# Reading nanobody mutations against dihydroneopterin aldolase

The surface this nanobody covers is made of helices, neighbouring loops and a little strand, with acidic and basic side chains set around a hydrophobic patch. It belongs to dihydroneopterin aldolase from Bacteria division TA06. All structures and binding outcomes here are computed predictions, with no affinity measurements behind them.

Target sequence: MTDRLTLRGMVCYARVGLDAPERTWRQPVTIDLDIGLDLSPAGVRDAPSESIDYRVVQRRVEEIVGGSEFQLMEALAETVARSLLKEFDLHDVVVRVGKPWAARECGLDGVEVEVRRRRADVG

Starting nanobody: QVQLVESGGGLVQAGGSLRLSCAASGITVSTNSMAWYRQDPGKQRALVARITIEGNTIYDDSVKGRFTISRDNAKNTVHLQMNSLKPEDTAVYYCNAESLKSMRQYWGQGTQVTVSS

The predicted pose of the binder on its target:
């Protein structure tokens, strides 16, 4: 069992879509993260210097999302998951990517993809 | 222990230039996000410039075209070249590192930049 750090409701701006013109501009997507790591060092000591700063994770996700183009939400979610597992000392991650604004144009409340990856899955 | 040591601040006339340096130890500047922040009295620190691990740069709008962030991987040092300085650039400037592996931020002691009219 692994402790969890959860970031919910990140709004990032991504070039994502099947059509090339759709990828020429950035659209808002929502990103939720649920990451597995050991929180006990900070919790046991109640020491701010041992604390994990979730803003480091948030900012890095924004950079990853903004740095590439994607055709599929699945590819965006996969890229975020793999990058986090390679760059951060995490046991696993769940990444959920949504397009609530674009989904409303199609009469839906939301469309989301969710990927779950462990460090072993990335190799 | 991570240490960030700023240098290069000082007093300069408007229109002049300064080069700030941040020497890092305990953290590698090429594999972590590095930034310069400024702080005005009574305010929170504000981002001036950031360089990502890919080498992409991000600037506050007020300094675009005048300031350049860079890193020297061999010396493990980050720089802020400050050109065309204005009195409103006066502030304490802090070096910042975001360690991806530890998910922590580290800060230097700050260096004063003062731009006179």
């Amino acid at each position: 069992m692994t402790d969890r750090l959860t970031l919910r409701g990140m709004v990032c701006y991504a070039r994502v879509g099947l059509d090339a013109p759709e990828r020429t501009w950035r659209q808002p997507v929502t990103i939720d993260l649920d990451i597995g790591l050991d929180l006990s060092p900070a919790g046991v000591r109640d020491a701010p210097s041992e604390s994990i700063d979730y803003r480091v994770v948030q900012r890095r996700v924004e950079e990853i999302v903004g740095g590439s183009e994607f055709q599929l939400m699945e590819a965006l979610a996969e890229t975020v998951a793999r990058s986090l597992l390679k760059e951060f000392d995490l046991h696993d991650v769940v990444v959920r990517v949504g397009k609530p604004w674009a989904a409303r144009e199609c009469g839906l409340d939301g469309v989301e993809v969710e990927v779950r990856r462990r460090r072993a899955d990335v190799g | 222990q991570v240490q960030l040591v700023e240098s290069g601040g000082g007093l300069v006339q408007a229109g002049g230039s300064l080069r700030l340096s941040c020497a890092a130890s305990g953290i590698t500047v090429s594999t972590n996000s590095m930034a310069w922040y400024r702080q005005d009295p009574g305010k929170q620190r504000a981002l001036v410039a950031r360089i990502t691990i890919e080498g992409n740069t991000i600037y506050d709008d007020s300094v675009k075209g005048r300031f350049t962030i860079s890193r020297d991987n061999a010396k493990n040092t980050v720089h802020l070249q400050m050109n065309s300085l204005k009195p409103e650039d006066t502030a304490v400037y802090y070096c910042n590192a975001e360690s991806l592996k530890s998910m922590r931020q580290y800060w230097g002691q700050g260096t004063q930049v003062t731009v006179s009219s």

Residues are numbered sequentially along each chain, with no antibody numbering scheme. The target's hydrophobic patch includes Ile52, Val56, Val57 and Phe88, bordered by Glu50, Asp53, Arg59, Arg60, Glu63 and Glu87. The binder meets this surface with its CDR2 and CDR3 loops. Each candidate is built on the best design so far, initially the starting nanobody, and compared with it.

## 1. E98W, S99I and R104Y

Together, the CDR3 mutations E98W, S99I and R104Y are predicted to be very harmful. In the starting binder, Glu98 forms a salt bridge with target Arg59, Ser99 grazes Val56, and Arg104 pairs with Glu50. The candidate has no reliable pose. Removing both charged partners may be responsible, but the mutations cannot be judged separately here.

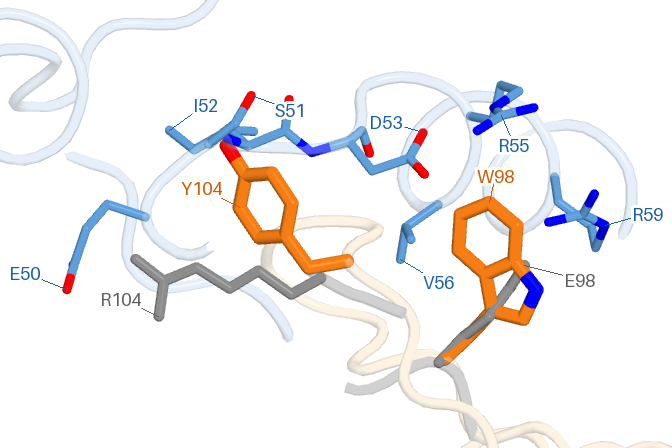
R104Y and E98W are laid onto the earlier pose near target Glu50, Val56 and Arg59, with old side chains gray, new ones orange and target residues blue. Throughout, dashed lines are the polar contacts of just the one model drawn; the text counts only contacts that most of the models share.

## 2. R104Q

R104Q alone is predicted to be very harmful. Besides its salt bridge, binder Arg104 makes hydrogen bonds to the backbone of target Ser49 and Glu50. With glutamine, no dependable placement emerges. Glutamine can donate hydrogen bonds but is shorter and neutral, which suggests that reach or positive charge matters at this acidic edge.

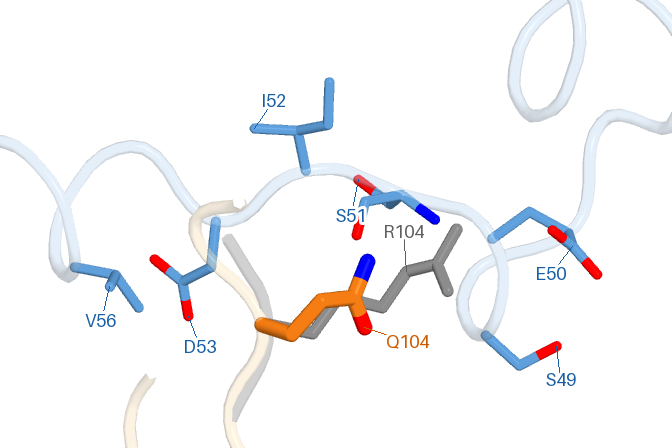
R104Q is overlaid on the earlier pose beside target Ser49, Glu50 and Asp53.

## 3. R50G, T52N and R104W

Combining R50G and T52N in CDR2 with R104W is predicted to do great harm. Binder Arg50 originally lies against the like-charged target Arg59, and Thr52 rests on Glu63. The new binding position is uncertain. Losing Arg104 could be enough to explain this, so little can be concluded about the CDR2 mutations.

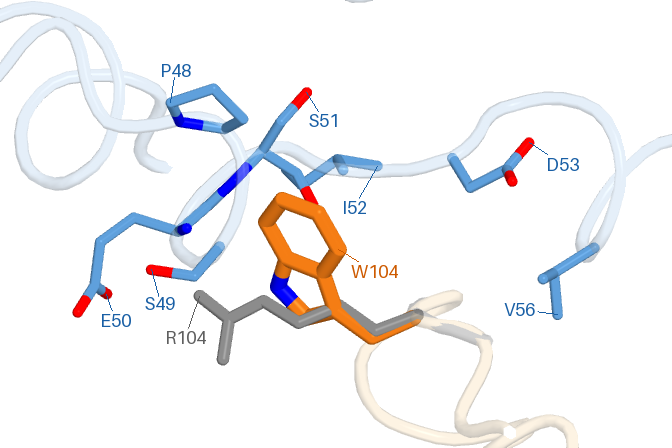
R104W is placed on the earlier pose near target Ser49, Glu50 and Ile52.

## 4. S99N, K101R and R104L

A strongly harmful effect is predicted for S99N, K101R and R104L together. Binder Ser99 and Lys101 start with only glancing contacts, the latter with target Glu87 and Asp89. Leucine cannot reproduce the polar bonds of the Arg104 side chain, a plausible but unisolated reason why the candidate finds no clear pose.

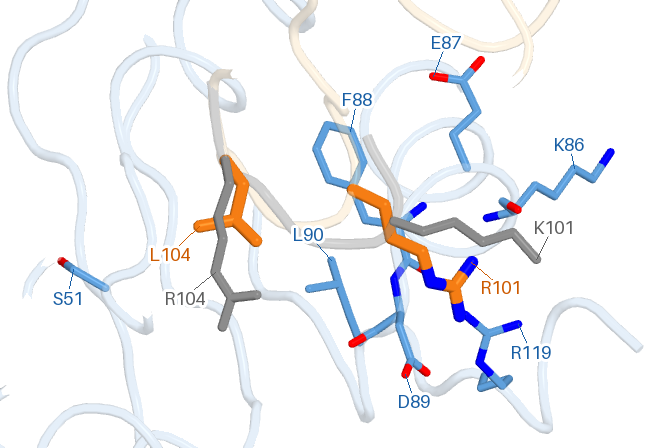
R104L and K101R are laid onto the earlier pose, with target Ser51, Glu87 and Asp89 among the residues drawn.

## 5. R104Y

On its own, R104Y is predicted to be very harmful, and the complex cannot be modelled with confidence. Tyrosine offers size and a hydroxyl, but no charge to pair with target Glu50. As with glutamine, hydrogen-bonding ability alone appears to be a poor substitute for arginine.

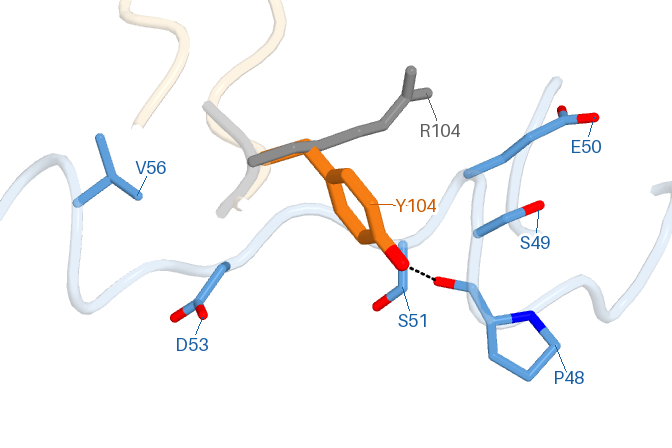
R104Y is shown near target Ser49, Glu50 and Asp53.

## 6. S33T, R50K and S102A

The set S33T, R50K and S102A is predicted to be helpful, and the candidate becomes the best design so far. Binder Arg50 sat beside target Arg59, whereas Lys50 forms a salt bridge with Glu63. Thr33 in CDR1 just reaches Glu63, where serine had no steady contact, and Ala102 gives up a faint touch on target Ile52.

Elsewhere, binder Ile53 gains contact with Glu87, and Glu98 replaces Glu54 as the acid close to Glu63. Met103 leaves target Leu90, and Arg104 loses its bond to the Glu50 backbone. Trading repulsion for attraction at position 50 is an appealing explanation, but the credit belongs to the whole set.

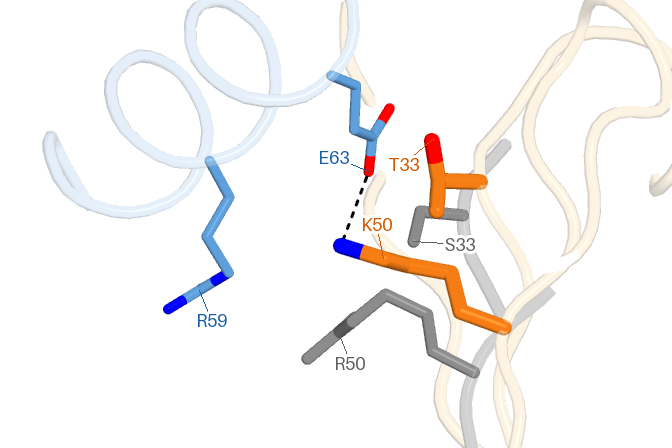
R50K and S33T are shown with target Arg59 and Glu63.

## 7. L100D

The CDR3 mutation L100D is predicted to be very harmful. Binder Leu100 nestles against target Arg60, Glu87 and Phe88, while the aspartate version has no trustworthy pose. A short, charged side chain probably suits neither the aromatic ring nor the neighbouring glutamate, even with an arginine nearby.

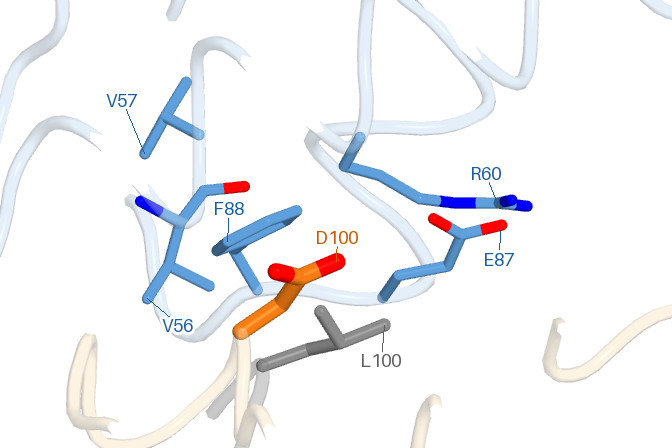
L100D is superimposed on the earlier pose near target Arg60, Glu87 and Phe88.

## 8. L100K

L100K is predicted to be harmful, so leucine stays. Binder Lys100 still lies against target Arg60, Glu87 and Phe88, but Ile53 loses its contact with Glu87. Lysine's hydrocarbon stem may imitate leucine better than aspartate can, while still bringing a charge into a site that seems to prefer none.

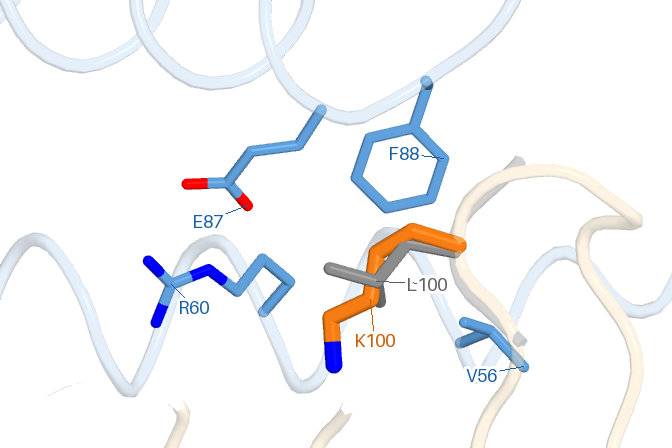
L100K is shown among target Val56, Arg60, Glu87 and Phe88.

## 9. T33W

For T33W in CDR1, the prediction is very harmful. Binder Thr33 only brushes target Glu63, yet tryptophan leaves the binder without a well-defined position. Its large ring may crowd this spot: a light contact does not guarantee spare room.

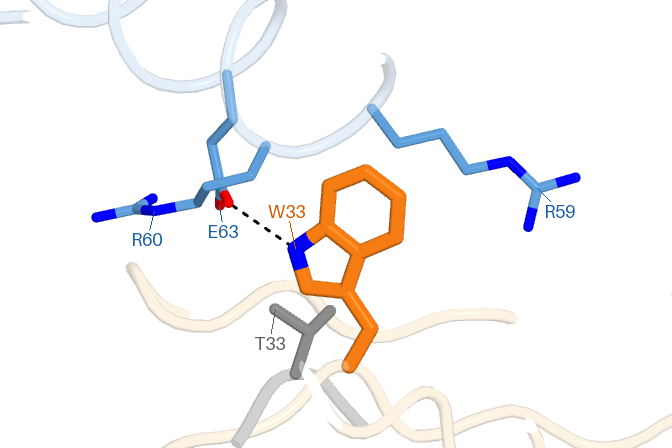
T33W is shown beside target Arg59, Arg60 and Glu63.

## 10. E98D

Shortening a CDR3 acid with E98D is predicted to be helpful, and the mutation is carried forward. Binder Asp98 keeps the salt bridge with target Arg59 and the contact with Val56, though it no longer presses against Arg59 and remains near Glu63. Thr33 now settles onto Glu63, while Gln105 loses its hydrogen bond to Asp53. The shorter side chain may let the neighbouring residues seat better while preserving the charge pair.

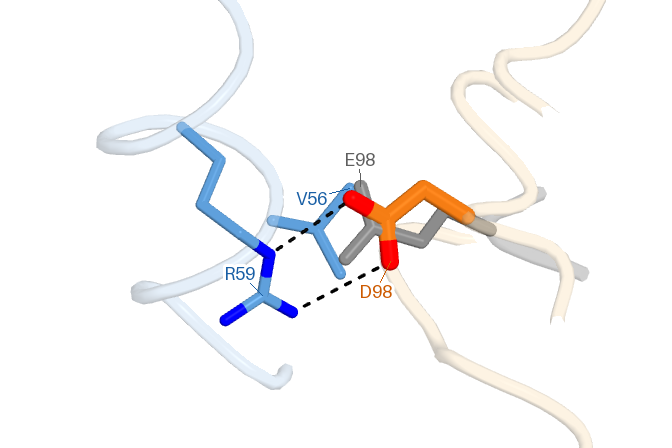
E98D is shown with target Val56 and Arg59.

## 11. T52N, D98I and M103W

Made together, T52N, D98I and M103W are predicted to be severely harmful. Binder Met103 lies among target Leu37, Ile52, Val57 and Phe88, with a backbone hydrogen bond to Asp53. Tryptophan may be too bulky there, but Ile98 also gives up the charge facing Arg59, and Asn52 alters a residue touching Glu63. With no credible pose, the causes remain entangled.

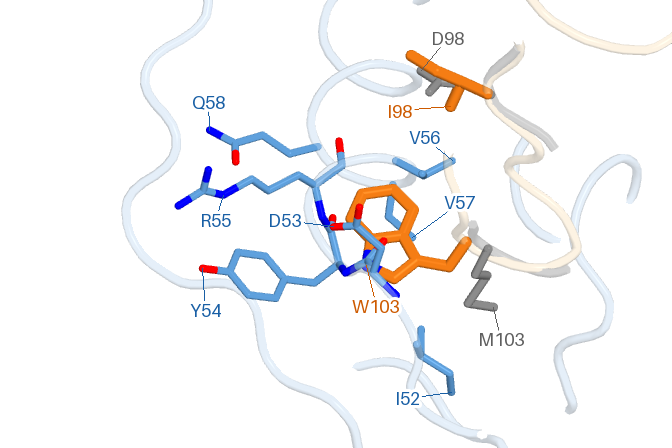
M103W and D98I are laid onto the earlier pose near target Ile52, Asp53, Val56 and Val57.

## 12. S99A

S99A, in CDR3, is predicted to be helpful and joins the best design so far. Like serine, binder Ala99 merely skims target Val56, so its own contacts do not explain the gain. However, Lys50 now also rests against Glu63, and Lys101 gains a backbone-to-backbone hydrogen bond with Glu87. Removing the hydroxyl may subtly reshape the loop.

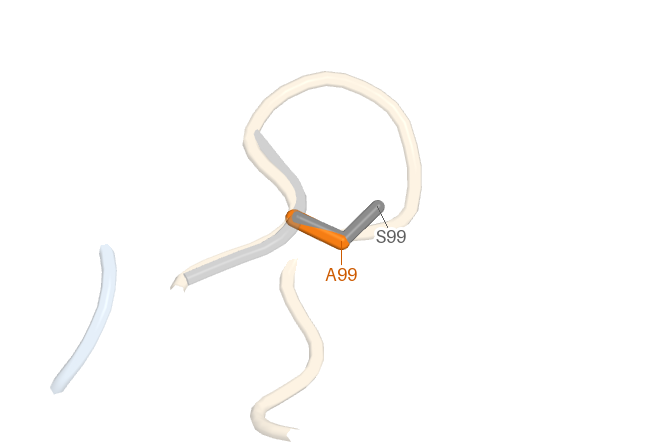
S99A is shown with no target residue close enough to be drawn.

## 13. T52Y, D98Y and M103H

The combination of T52Y, D98Y and M103H is predicted to be highly harmful. It puts rings in place of the binder residues meeting target Glu63, Arg59 and the hydrophobic patch, and no convincing pose results. Added bulk, the lost salt bridge and histidine's polarity could each contribute.

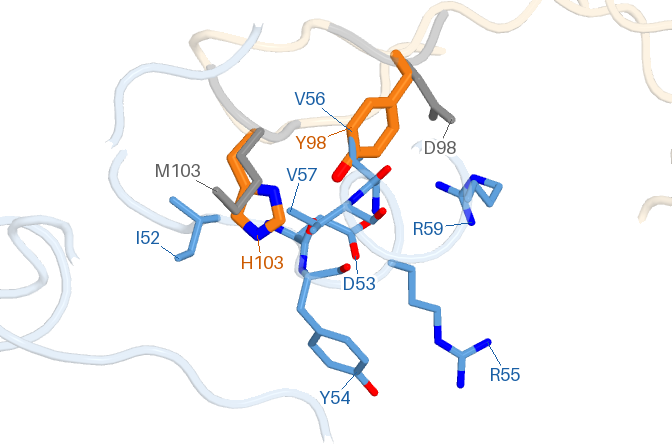
M103H and D98Y are overlaid on the earlier pose near target Ile52, Val56, Val57 and Arg59.

## 14. K50G

K50G in CDR2 is predicted to be very harmful. The salt bridge and close contact between binder Lys50 and target Glu63 disappear, and the nanobody adopts a different pose, with Gly50 faintly touching Trp25. This suggests that the lysine helps hold the binder in place, although glycine's flexibility may also play a part.

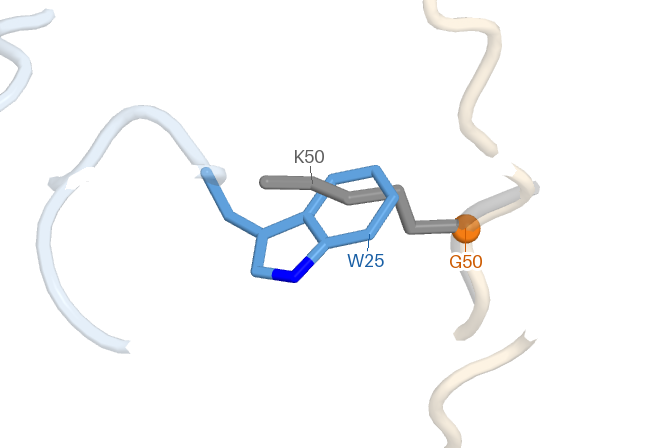
K50G is shown near target Trp25, with the old binder laid onto the new pose.

## 15. D98E

Restoring glutamate with D98E is predicted to be very harmful. Binder Glu98 still pairs with target Arg59 but loses contact with Val56. Thr33 no longer lies snugly against Glu63, and Gln105 switches its hydrogen bond from Arg59 to Asp53. With charge unchanged, both directions of this swap point to side-chain length as the deciding feature.

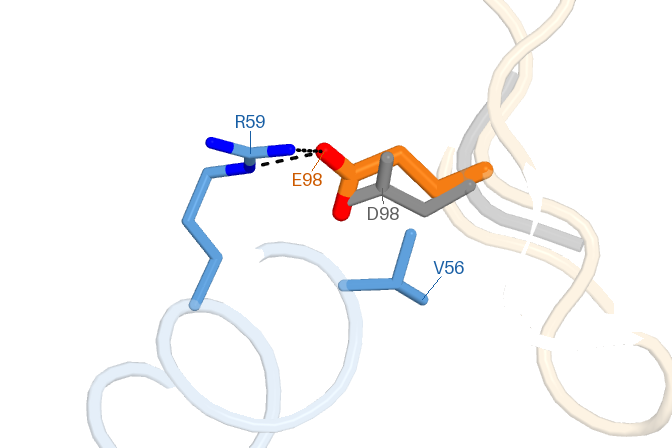
D98E is shown beside target Val56 and Arg59.

## 16. I53G

The CDR2 mutation I53G is predicted to be harmless, leaving the design about level. Binder Ile53 leans on target Arg60 and Glu87, whereas glycine makes no lasting contact. These contacts apparently contribute little overall. With no clear gain, the best design so far keeps isoleucine.

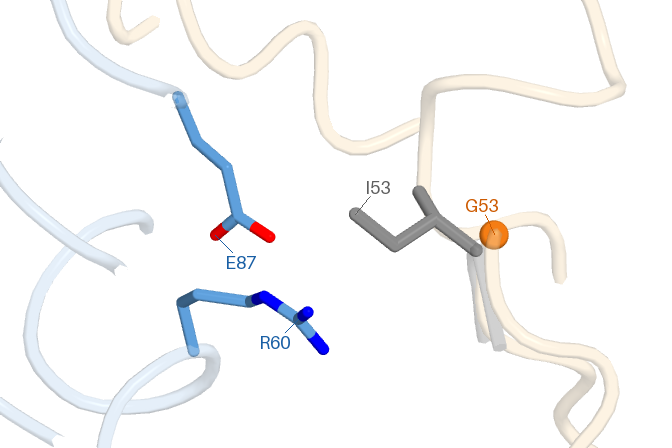
I53G is shown with target Arg60 and Glu87.

## 17. T52Y

Tested alone, T52Y is predicted to be strongly harmful. Binder Tyr52 touches target Glu63 as threonine did, but Thr33 loses its hydrogen bond and contact with that residue, and Lys50 no longer rests against it. Binder Glu54 also comes close to the like-charged Glu63. New contacts between Arg104 and target Glu50 do not compensate. The ring probably disturbs a closely fitted cluster.

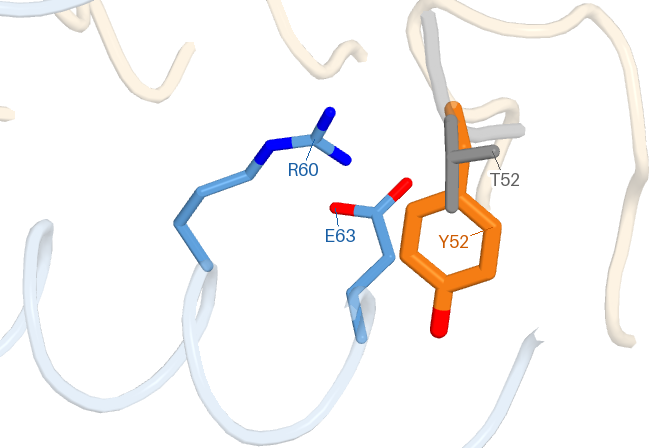
T52Y is shown next to target Arg60 and Glu63.

## 18. L100D

L100D, now in a binder carrying Asp98 and Ala99, is again predicted to be very harmful. Leucine's contacts with target Arg60, Glu87 and Phe88 give way to an unresolved pose. The repeat suggests that the mismatch lies in aspartate's chemistry at this site.

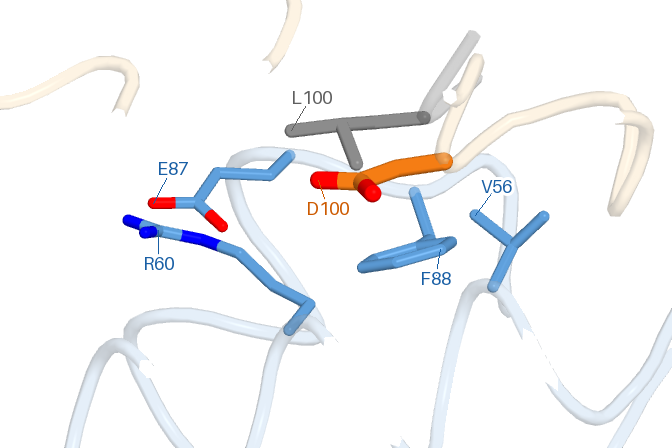
L100D is placed on the earlier pose among target Val56, Arg60, Glu87 and Phe88.

## 19. T33W, M103L and Q105A

T33W, M103L and Q105A are jointly predicted to be very harmful. They remove the side chains through which binder Thr33 bonds to target Glu63 and Gln105 to Arg59, and replace Met103 with a branched residue. No firm pose is found. T33W was already damaging alone, so the other mutations cannot be judged.

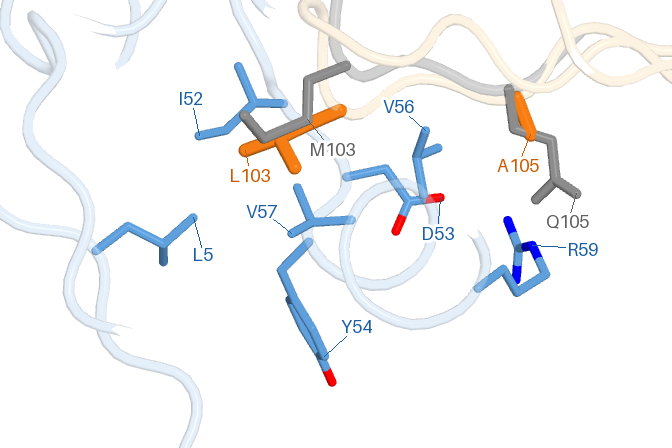
M103L and Q105A are laid onto the earlier pose near target Ile52, Val57 and Arg59.

## The resulting design

The best design overall is candidate 12, carrying S33T, R50K, E98D, S99A and S102A. It is predicted to bind far better than the starting nanobody, with a confidently modelled interface.

Final nanobody: QVQLVESGGGLVQAGGSLRLSCAASGITVSTNTMAWYRQDPGKQRALVAKITIEGNTIYDDSVKGRFTISRDNAKNTVHLQMNSLKPEDTAVYYCNADALKAMRQYWGQGTQVTVSS

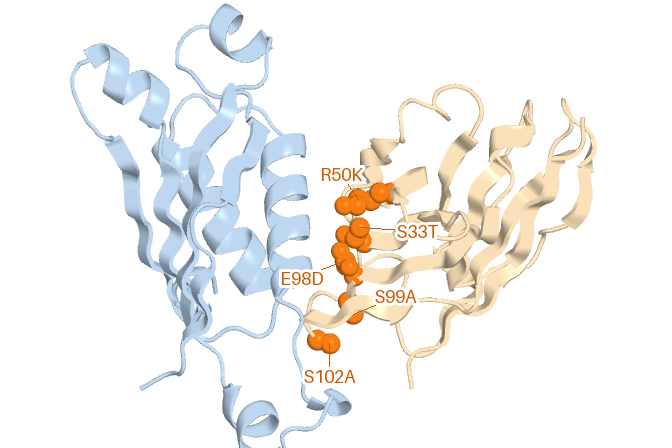
The final complex shows the target in pale blue, the binder in pale orange and the side chains that differ from the start as orange spheres.

## What this target wants from a binder

Around target Glu63, the predictions favor binder Lys50 for a salt bridge, flanked by compact threonines at 33 and 52. Facing target Arg59, they favor a short acid, Asp98, with a small alanine beside it at 99.

For the hydrophobic patch, they favor uncharged, greasy Leu100 against target Phe88. Binder Met103 covers target Ile52, Val57 and Phe88, though it was never changed alone. The same loop makes backbone hydrogen bonds to target Asp53 and Glu87.

At binder position 104, arginine is preferred to the neutral replacements tried. In the final model it bonds to the target's Ser49 backbone without the original Glu50 salt bridge, so reach may matter as well as charge. The binder's Ile53 side chain appears dispensable.

The predictions argue against large rings at binder positions 33 and 52, glycine at 50, a longer acid at 98, either charge at 100, and giving up Arg104.